User: The target is a Ppx/GppA phosphatase domain-containing protein.

Target sequence: MTSPTVALHIGSEQTEITVRQENGDVTQLRLTLGSQLTSLGYFRHSPPTPDEMENAIMAVEDEIMRVRHDIPTNAKLTSADNDIRALARLAGVAENEQMPLSVEAVERTFDRLALVINGHPASFEGIPDGNDFAATLLILREFMHHLQFGEVVVKGAKFVL

Starting minibinder: MRRIKLSEEERRLLEEMRKFRFYRYIPSIAIYIAENPGEIAEKISEEDLRWLIESFRKFLRSR

Here is the predicted structure of the unmutated complex.
């Protein structure tokens, strides 16, 4: 018996969530969130200001909460996104066919970004600069946090479901 | 074992962070550090935490 699966794709202009239920039914949800959509919509500075992040987080939360009841609570979370794979590498996950990225590692990376947003110079080391990365990390962090996913497993596109 | 000693005011500021979407995740790091002092070197330094608390003070004043 196979647990439900959720495949997450954070695109430039939208975020797509594909859900495969235990019975094999597949549904697709779309959020108005994206690396470019969210960064251009909320971030006027590089790095974003704390107020810009406050507003962006609210928008991301609102979109996630809109669909939360459509996402099974016992599902495995996967992604084929290159940006999420890069985040797993940054977090120290060994390159492999399946790369598990824990929510704790995502939160630690977000905390490093928070230091950068607050002007702490030691925090530049080891994280990509740029507002698109900040938006992607924000969306992933909020998605995993609010939907209680403990990890995302990065896989090849043909294996995410 | 390294211990983090936060003033009463600093502890109040950490609780106040919970009211803001951007800052609310910082209190969980502070609680972890306070509960697990021998493991701090792998997470965030005490210096970085106090710097974040001071940045939050500035954020509150700017509003």
């Amino acid at each position: 018996m196979t647990s439900p699966t959720v495949a997450l794709h954070i695109g430039s202009e939208q975020t797509e969530i594909t859900v495969r239920q235990e019975n094999g039914d597949v549904t697709q949800l779309r959020l108005t969130l994206g690396s470019q959509l969210t960064s251009l919509g909320y971030f006027r500075h590089s790095p974003p200001t704390p107020d810009e992040m406050e507003n962006a987080i609210m928008a991301v939360e609102d979109e996630i909460m809109r669909v939360r009841h459509d996402i099974p609570t016992n599902a495995k979370l996967t992604s084929a996104d290159n940006d999420i794979r890069a985040l797993a590498r940054l977090a120290g996950v060994a390159e492999n066919e399946q790369m598990p990225l824990s929510v704790e590692a995502v939160e630690r990376t977000f905390d490093r970004l928070a230091l950068v947003i607050n002007g702490h110079p030691a925090s530049f080391e080891g994280i990509p600069d740029g507002n698109d990365f900040a938006a992607t990390l924000l969306i992933l962090r909020e998605f995993m946090h609010h939907l209680q996913f403990g990890e995302v497993v990065v896989k090849g596109a043909k294996f995410v479901l | 074992m390294r211990r983090i000693k936060l003033s009463e005011e600093e502890r109040r500021l950490l609780e106040e962070m919970r009211k803001f979407r951007f800052y609310r995740y910082i209190p969980s790091i502070a609680i972890y550090i306070a509960e697990n002092p021998g493991e701090i070197a792998e997470k965030i330094s005490e210096e970085d935490l106090r710097w974040l608390i001071e940045s939050f003070r500035k954020f509150l004043r700017s509003r």

Model: Every structure and outcome here comes from prediction, so the verdicts reflect computed interface scores and not measured affinities.

User: What happens when the binder changes from R to W at position 21?

Model: Predicted affinity decreases, so the starting design remains the baseline. Binder R21 forms salt bridges with target E54 and E61 while lying against I57 and M58. Tryptophan cannot supply that positive charge, a likely reason for the loss, though the variant has no reliable pose to inspect.

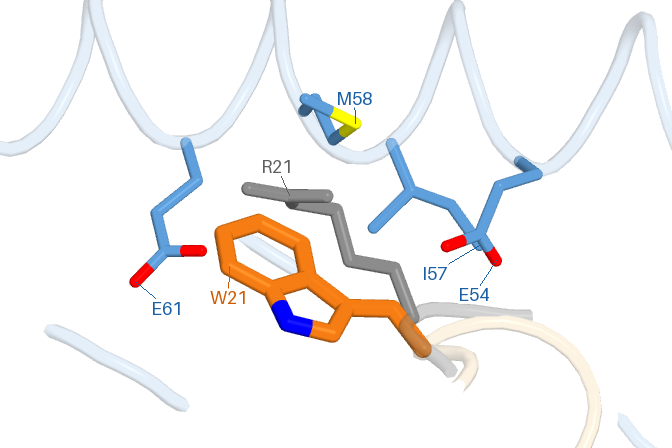
R to W at position 21, with the old side chain gray, the new one orange, and target E54, I57, M58 and E61 blue. Throughout, dashed lines are the polar contacts of just the one model drawn; the description keeps to bonds found in a majority of the models.

User: What about F to R at position 20, Y to Q at 23, Y to F at 25 and D to I at 48 together?

Model: The combination is far inferior by the score. In the baseline, binder Y23 and D48 hydrogen bond to target N118 and H120, respectively. Binder F20 rests on target E54, and binder Y25 on target R141, E142 and H145. The variant cannot be placed with confidence, and no single mutation can be blamed.

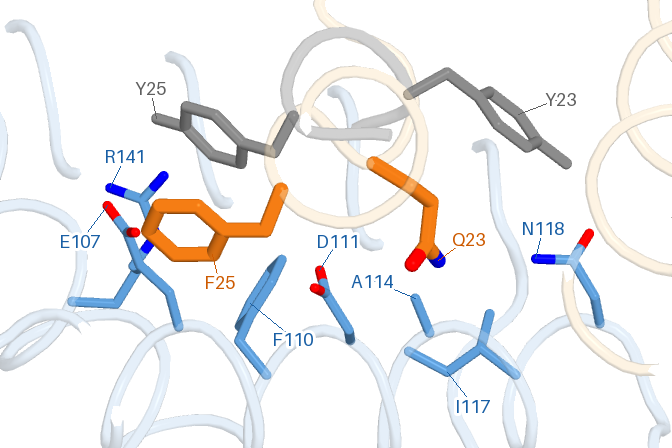
Y to F at position 25 and Y to Q at 23, overlaid on the baseline pose near target D111, N118 and R141.

User: How does F to W at position 59 fare?

Model: It is computed to be favorable and joins the baseline. In the binder's third helix, F59 touches target P50 and D51. Tryptophan keeps those contacts, reaches target E54 and hydrogen bonds to D51, so its larger ring and NH donor plausibly suit this acidic edge. Binder W51 also gains a hydrogen bond to the backbone of target N118.

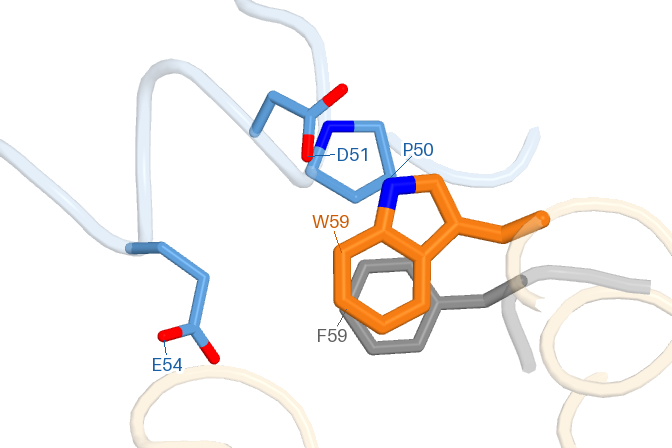
F to W at position 59, beside target P50, D51 and E54.

User: With that in place, what does A to M at position 41 do?

Model: Predicted affinity decreases sharply. A41 sits in a binder loop with no consistent target contact, and the methionine variant's placement is uncertain, so the contacts do not explain this result.

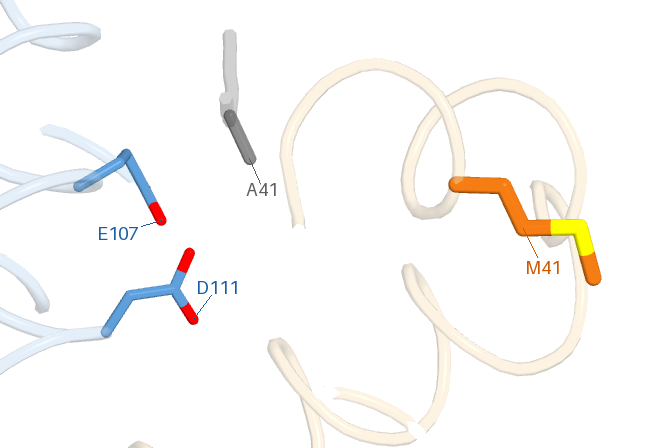
A to M at position 41, superimposed on the baseline pose near target E107 and D111.

User: And F to M at position 20?

Model: This mutation is computed to be strongly unfavorable. Binder F20, in the loop just before the second helix, leans on target E54. No dependable pose emerges with methionine, whose flexible chain may be a poor substitute for a flat, rigid ring.

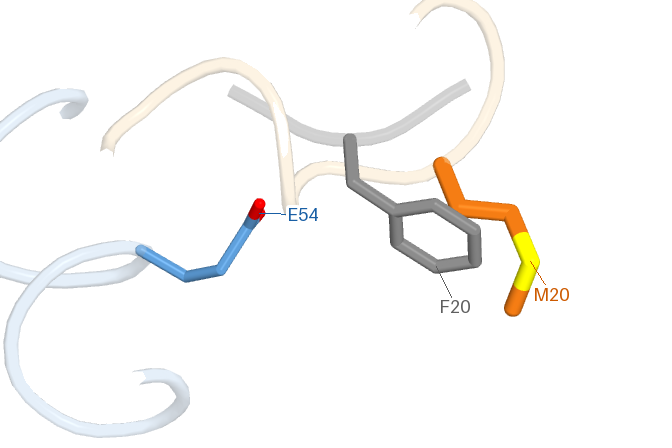
F to M at position 20, laid onto the baseline pose beside target E54.

User: The next round has Y to R at position 25. What is the result?

Model: Predicted affinity increases, and R25 is carried forward. In the current baseline, binder Y25 hydrogen bonds through its backbone to target R141. Arginine instead lies against target I57 and forms salt bridges with E61 and E142. These attractions appear to outweigh its closeness to the positive charge of target R141.

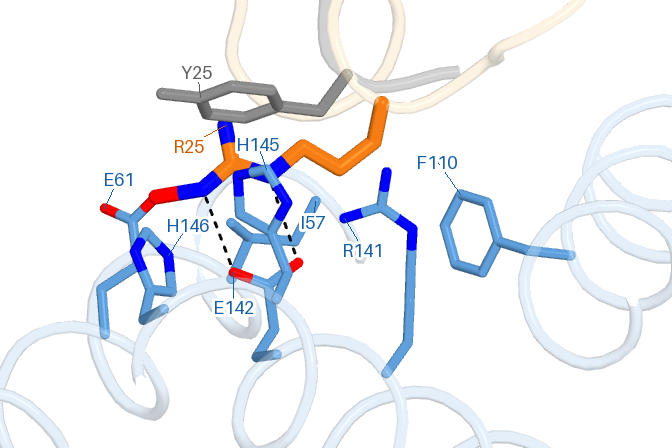
Y to R at position 25, among target residues including I57, E61, R141 and E142.

User: What follows from F to L at position 22?

Model: By the score, it is far inferior to the baseline. Binder F22 fills a hydrophobic patch formed by target P50, M53, I57, F110, A114 and I117. Leucine is also hydrophobic but probably too small to span that surface, although its own contacts cannot be assigned reliably.

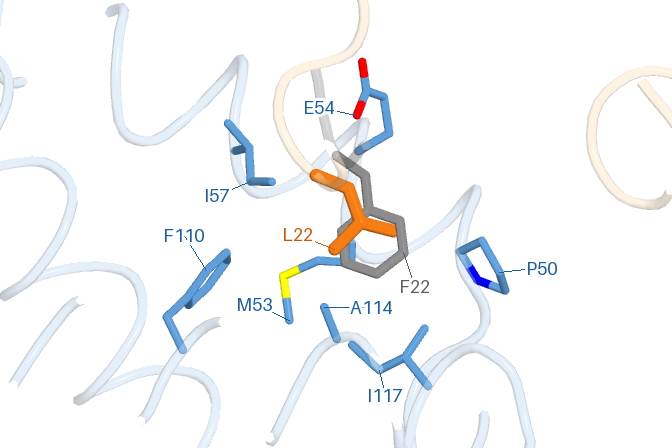
F to L at position 22, with target residues including P50, M53, F110 and I117.

User: How about P to G at position 27?

Model: There is a large decrease in predicted affinity. P27, in the binder's second helix, touches target E107 and D111, whereas the glycine variant has no trustworthy pose. Removing the ring takes away packing surface and frees the backbone, and either could matter in this baseline.

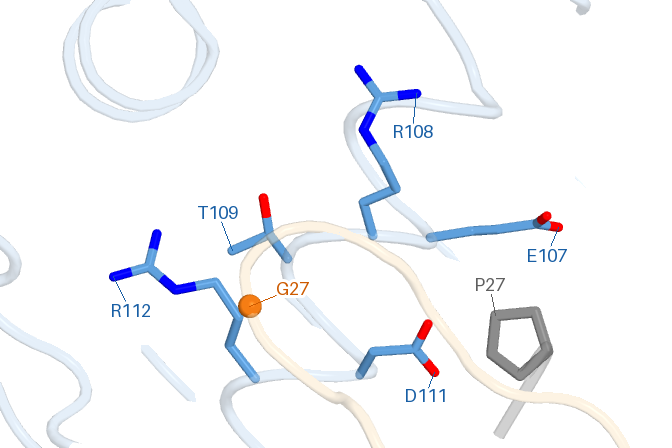
P to G at position 27, overlaid on the baseline pose near target E107, R108, D111 and R112.

User: Suppose R to K at position 21 comes with I to R at 44, L to F at 52 and R to L at 63?

Model: That set is computed to be highly unfavorable, and the binder's placement becomes uncertain. Binder R21 and R63 make salt bridges in the baseline, the latter with target D51. Binder L52 sits against target L115 and N118, while binder I44 only grazes L115. Lysine preserves the charge at position 21, but this round cannot show whether it would suffice alone.

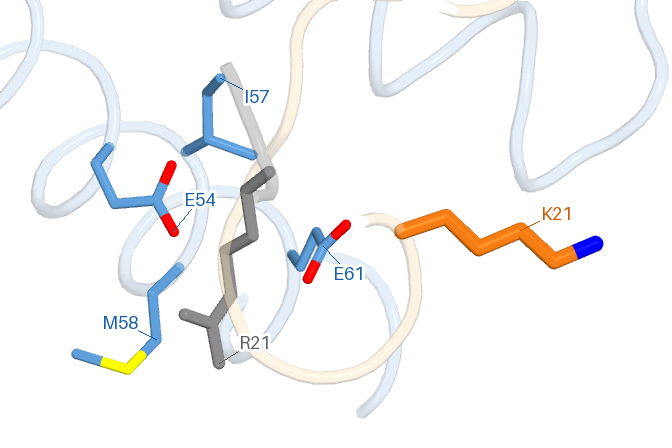
R to K at position 21, superimposed on the baseline pose with target E54, I57, M58 and E61.

User: What does R to Q at position 21 do alone?

Model: Predicted affinity decreases greatly. Glutamine can hydrogen bond, but it is shorter than arginine and neutral, so it cannot reproduce the salt bridges to target E54 and E61. With no reliable pose for the variant, lost charge pairing is an inference, though one that also fits the tryptophan result.

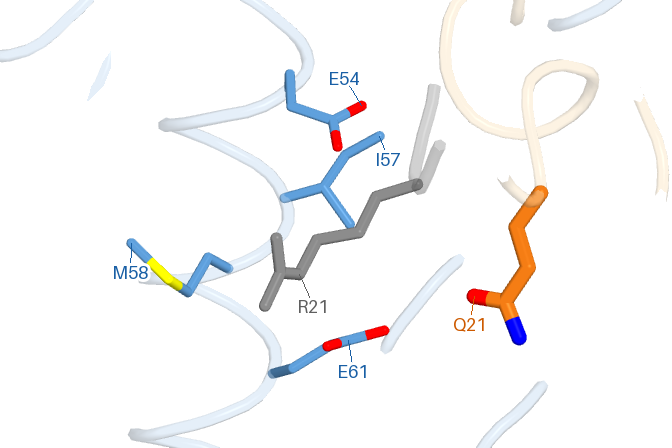
R to Q at position 21, laid onto the baseline pose beside target E54, I57, M58 and E61.

User: And R to Y at position 21, F to E at 22, P to A at 27 and L to Y at 52?

Model: This variant is much inferior by the score and yields no convincing pose. It removes the charge of binder R21 and puts a carboxylate where binder F22 meets the target's hydrophobic patch. Either could be costly, but neither can be separated from the changes to the packing residues at binder positions 27 and 52.

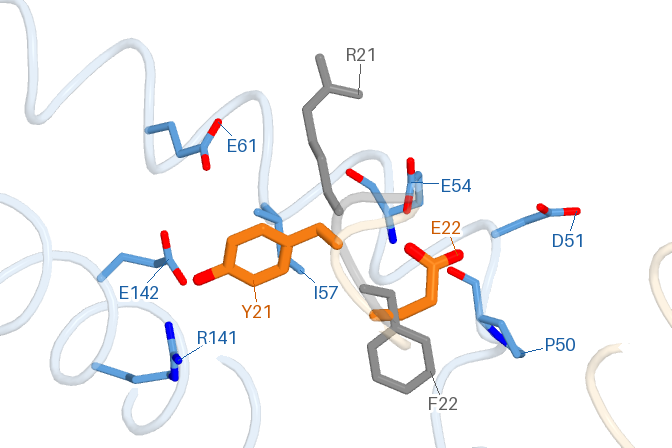
F to E at position 22 and R to Y at 21, overlaid on the baseline pose near target P50, E54, I57 and E61.

User: What is the effect of L to K at position 52?

Model: It is computed to be unfavorable. Binder L52 contacts target L115 and N118; lysine keeps L115, loses N118 and adds a salt bridge to target D111. The new charge pair apparently fails to repay the lost packing or the cost of drawing a charged group out of water.

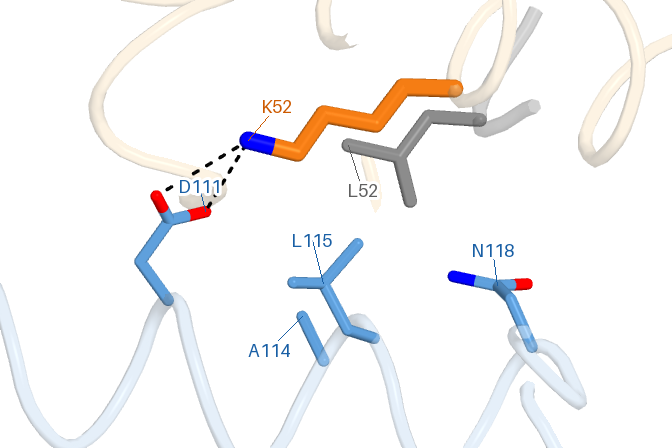
L to K at position 52, with target D111, A114, L115 and N118.

User: How does F to Y at position 56 compare with the baseline?

Model: It is far inferior by the score. Binder F56 has no persistent target contact and the variant's pose is uncertain, so the contacts offer no explanation. The added hydroxyl might disturb the binder's own packing.

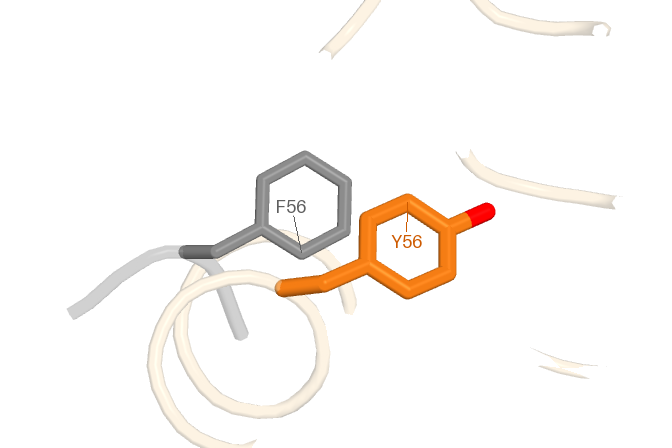
F to Y at position 56, with no target residue near enough to draw.

User: What about P to G at position 27, K to G at 43, D to E at 48 and I to L at 53?

Model: The combination is superior by the score, and all four mutations enter the baseline. Binder E48 trades the aspartate's hydrogen bond to target H120 for a salt bridge with target R112, perhaps through its longer reach, while still touching L115 and H120. Binder G43 hydrogen bonds through its backbone to the same arginine, where K43 had no lasting contact.

Binder position 53 has no regular target contact before or after, and G27 gives up the proline's contacts. Elsewhere, binder E42 meets target R108, and binder R25 moves away from target R141 and onto D111. No mutation can take sole credit. Since G27 alone is computed to be strongly unfavorable, its effect seems to depend on the accompanying changes.

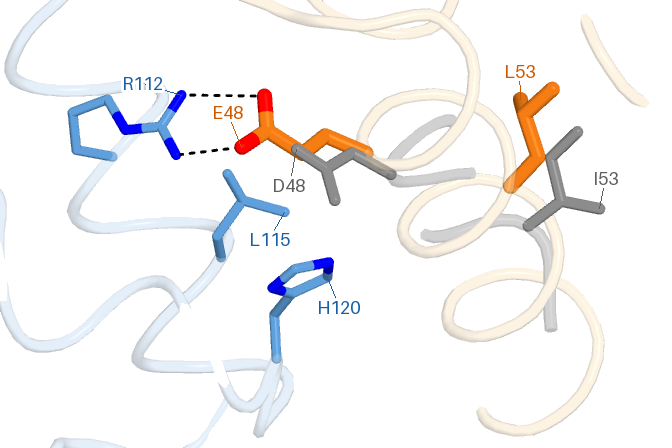
D to E at position 48 and I to L at 53, with target R112, L115 and H120.

User: From there, what comes of R to T at position 21, F to L at 22, Y to S at 23 and I to H at 29?

Model: Predicted affinity decreases steeply, and no clear pose remains. Smaller side chains replace binder R21 with its salt bridges, F22 with its hydrophobic contacts, and Y23, which touches target P50 and N118. Binder I29 only brushes target D111. Shrinking the contact residues is a plausible cause, but their shares are unknown.

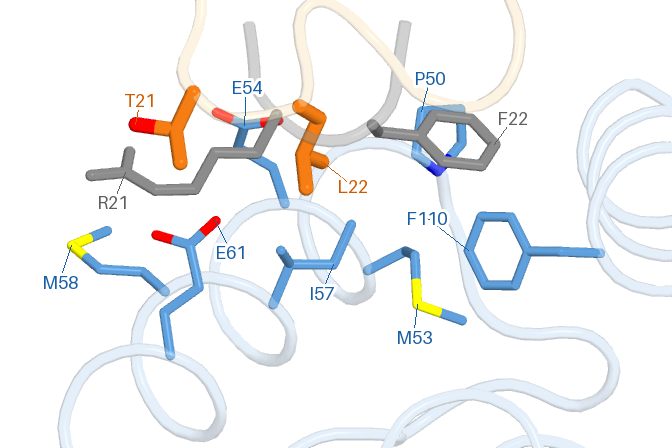
F to L at position 22 and R to T at 21, superimposed on the baseline pose near target M53, E54, E61 and F110.

User: And F to K at position 20?

Model: The mutation is computed to be very unfavorable. Binder F20 lies against target E54, which lysine could in principle pair with, yet the variant cannot be positioned reliably. Together with the methionine result, this suggests the ring matters more here than complementary charge.

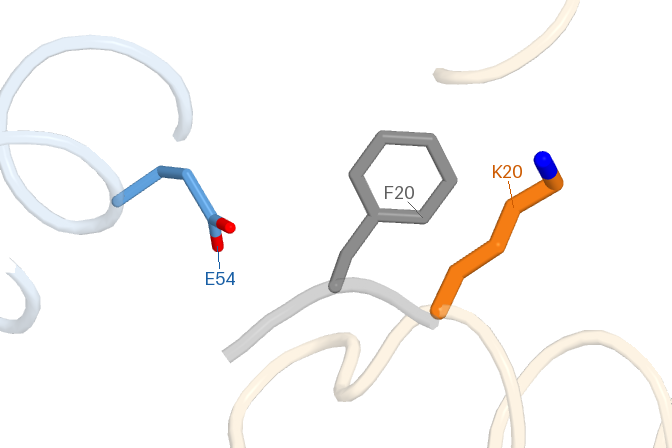
F to K at position 20, laid onto the baseline pose beside target E54.

User: What happens with R to I at position 21?

Model: A large decrease in predicted affinity follows. Isoleucine retains the backbone hydrogen bond to target E54 and the contacts with I57 and M58, but loses the packing against E54 and the salt bridges to E54 and E61. Hydrophobic contact alone appears insufficient at this position.

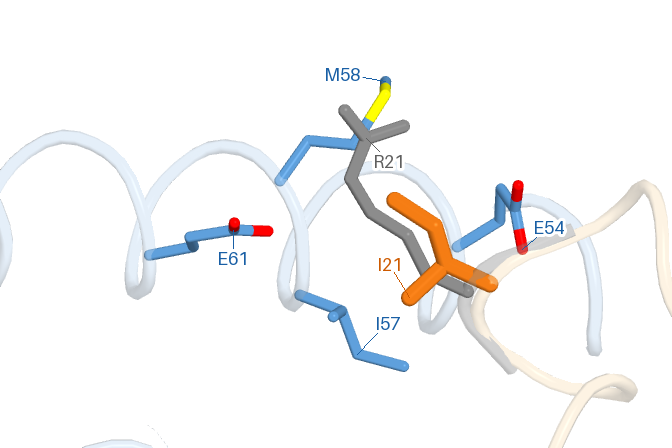
R to I at position 21, with target E54, I57, M58 and E61.

User: How does W to H at position 59 turn out?

Model: Histidine is inferior by the score. Like tryptophan, it touches target P50 and hydrogen bonds to D51, but it no longer packs against D51. Given the earlier comparison with phenylalanine, the site seems to prefer a broad ring and a hydrogen bond donor together.

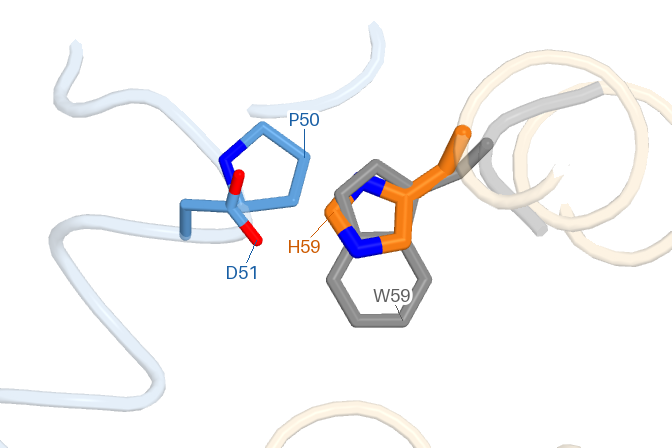
W to H at position 59, beside target P50 and D51.

User: What does F to W at position 22 do?

Model: It is computed to be strongly unfavorable. Tryptophan covers the same hydrophobic patch and adds target I57, but loses the backbone hydrogen bond to target E54. Binder R21 stops packing against E54 and gains a backbone hydrogen bond to target R141, binder Y23 leaves target P50, and binder R24 reaches target E107 and H145. The bulkier ring may push this segment out of its preferred fit despite the new contacts.

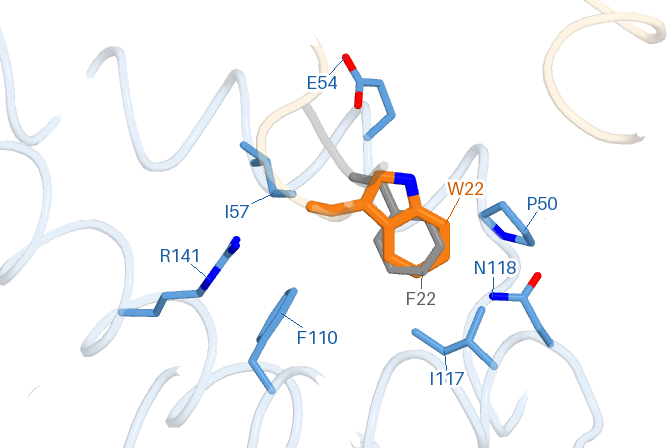
F to W at position 22, among target residues including P50, E54, I57, F110 and I117.

User: Which design is best overall?

Model: The current baseline, which is far superior to the start by the score. It carries Y to R at position 25, P to G at 27, K to G at 43, D to E at 48, I to L at 53 and F to W at 59, and its interface is predicted with confidence.

Final sequence: MRRIKLSEEERRLLEEMRKFRFYRRIGSIAIYIAENPGEIAEGISEEELRWLLESFRKWLRSR

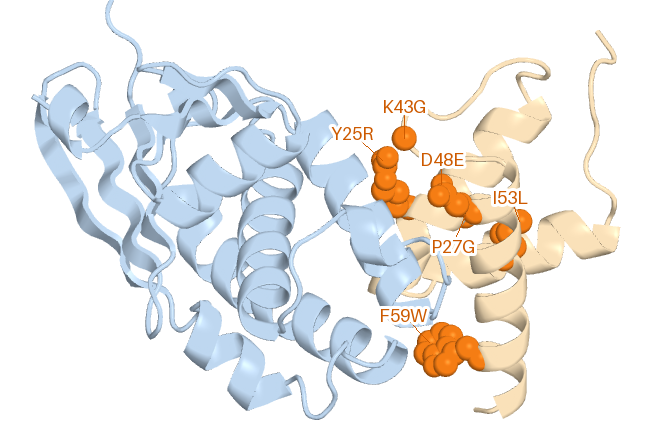
The whole final complex, with the target pale blue, the binder pale orange and side chains that differ from the start as orange spheres.

User: What does this target want from a binder?

Model: The predictions favor a fitted aromatic ring flanked by positive charge on the binder's second helix. Binder F22 covers target P50, M53, F110, A114 and I117, and binder R21 pairs with target E54 and E61. Binder R25 finds another acidic partner, target D111 in the final design. Beside them, binder F20 rests on target E54 and binder Y23 hydrogen bonds to target N118.

On the third helix, they favor binder W59 against target P50 and D51, and hydrophobic binder L52 against target A114, L115 and N118. The best design also places binder W51 on the target loop from G119 to P121 and engages target R112 through binder E48 and the G43 backbone, although those contributions are not isolated.

The predictions argue against neutral replacements at binder position 21, smaller or larger side chains at 22, flexible chains at 20, lysine at 52 and smaller rings at 59. They also favor leaving binder A41 and F56 in place, even though neither consistently touches the target.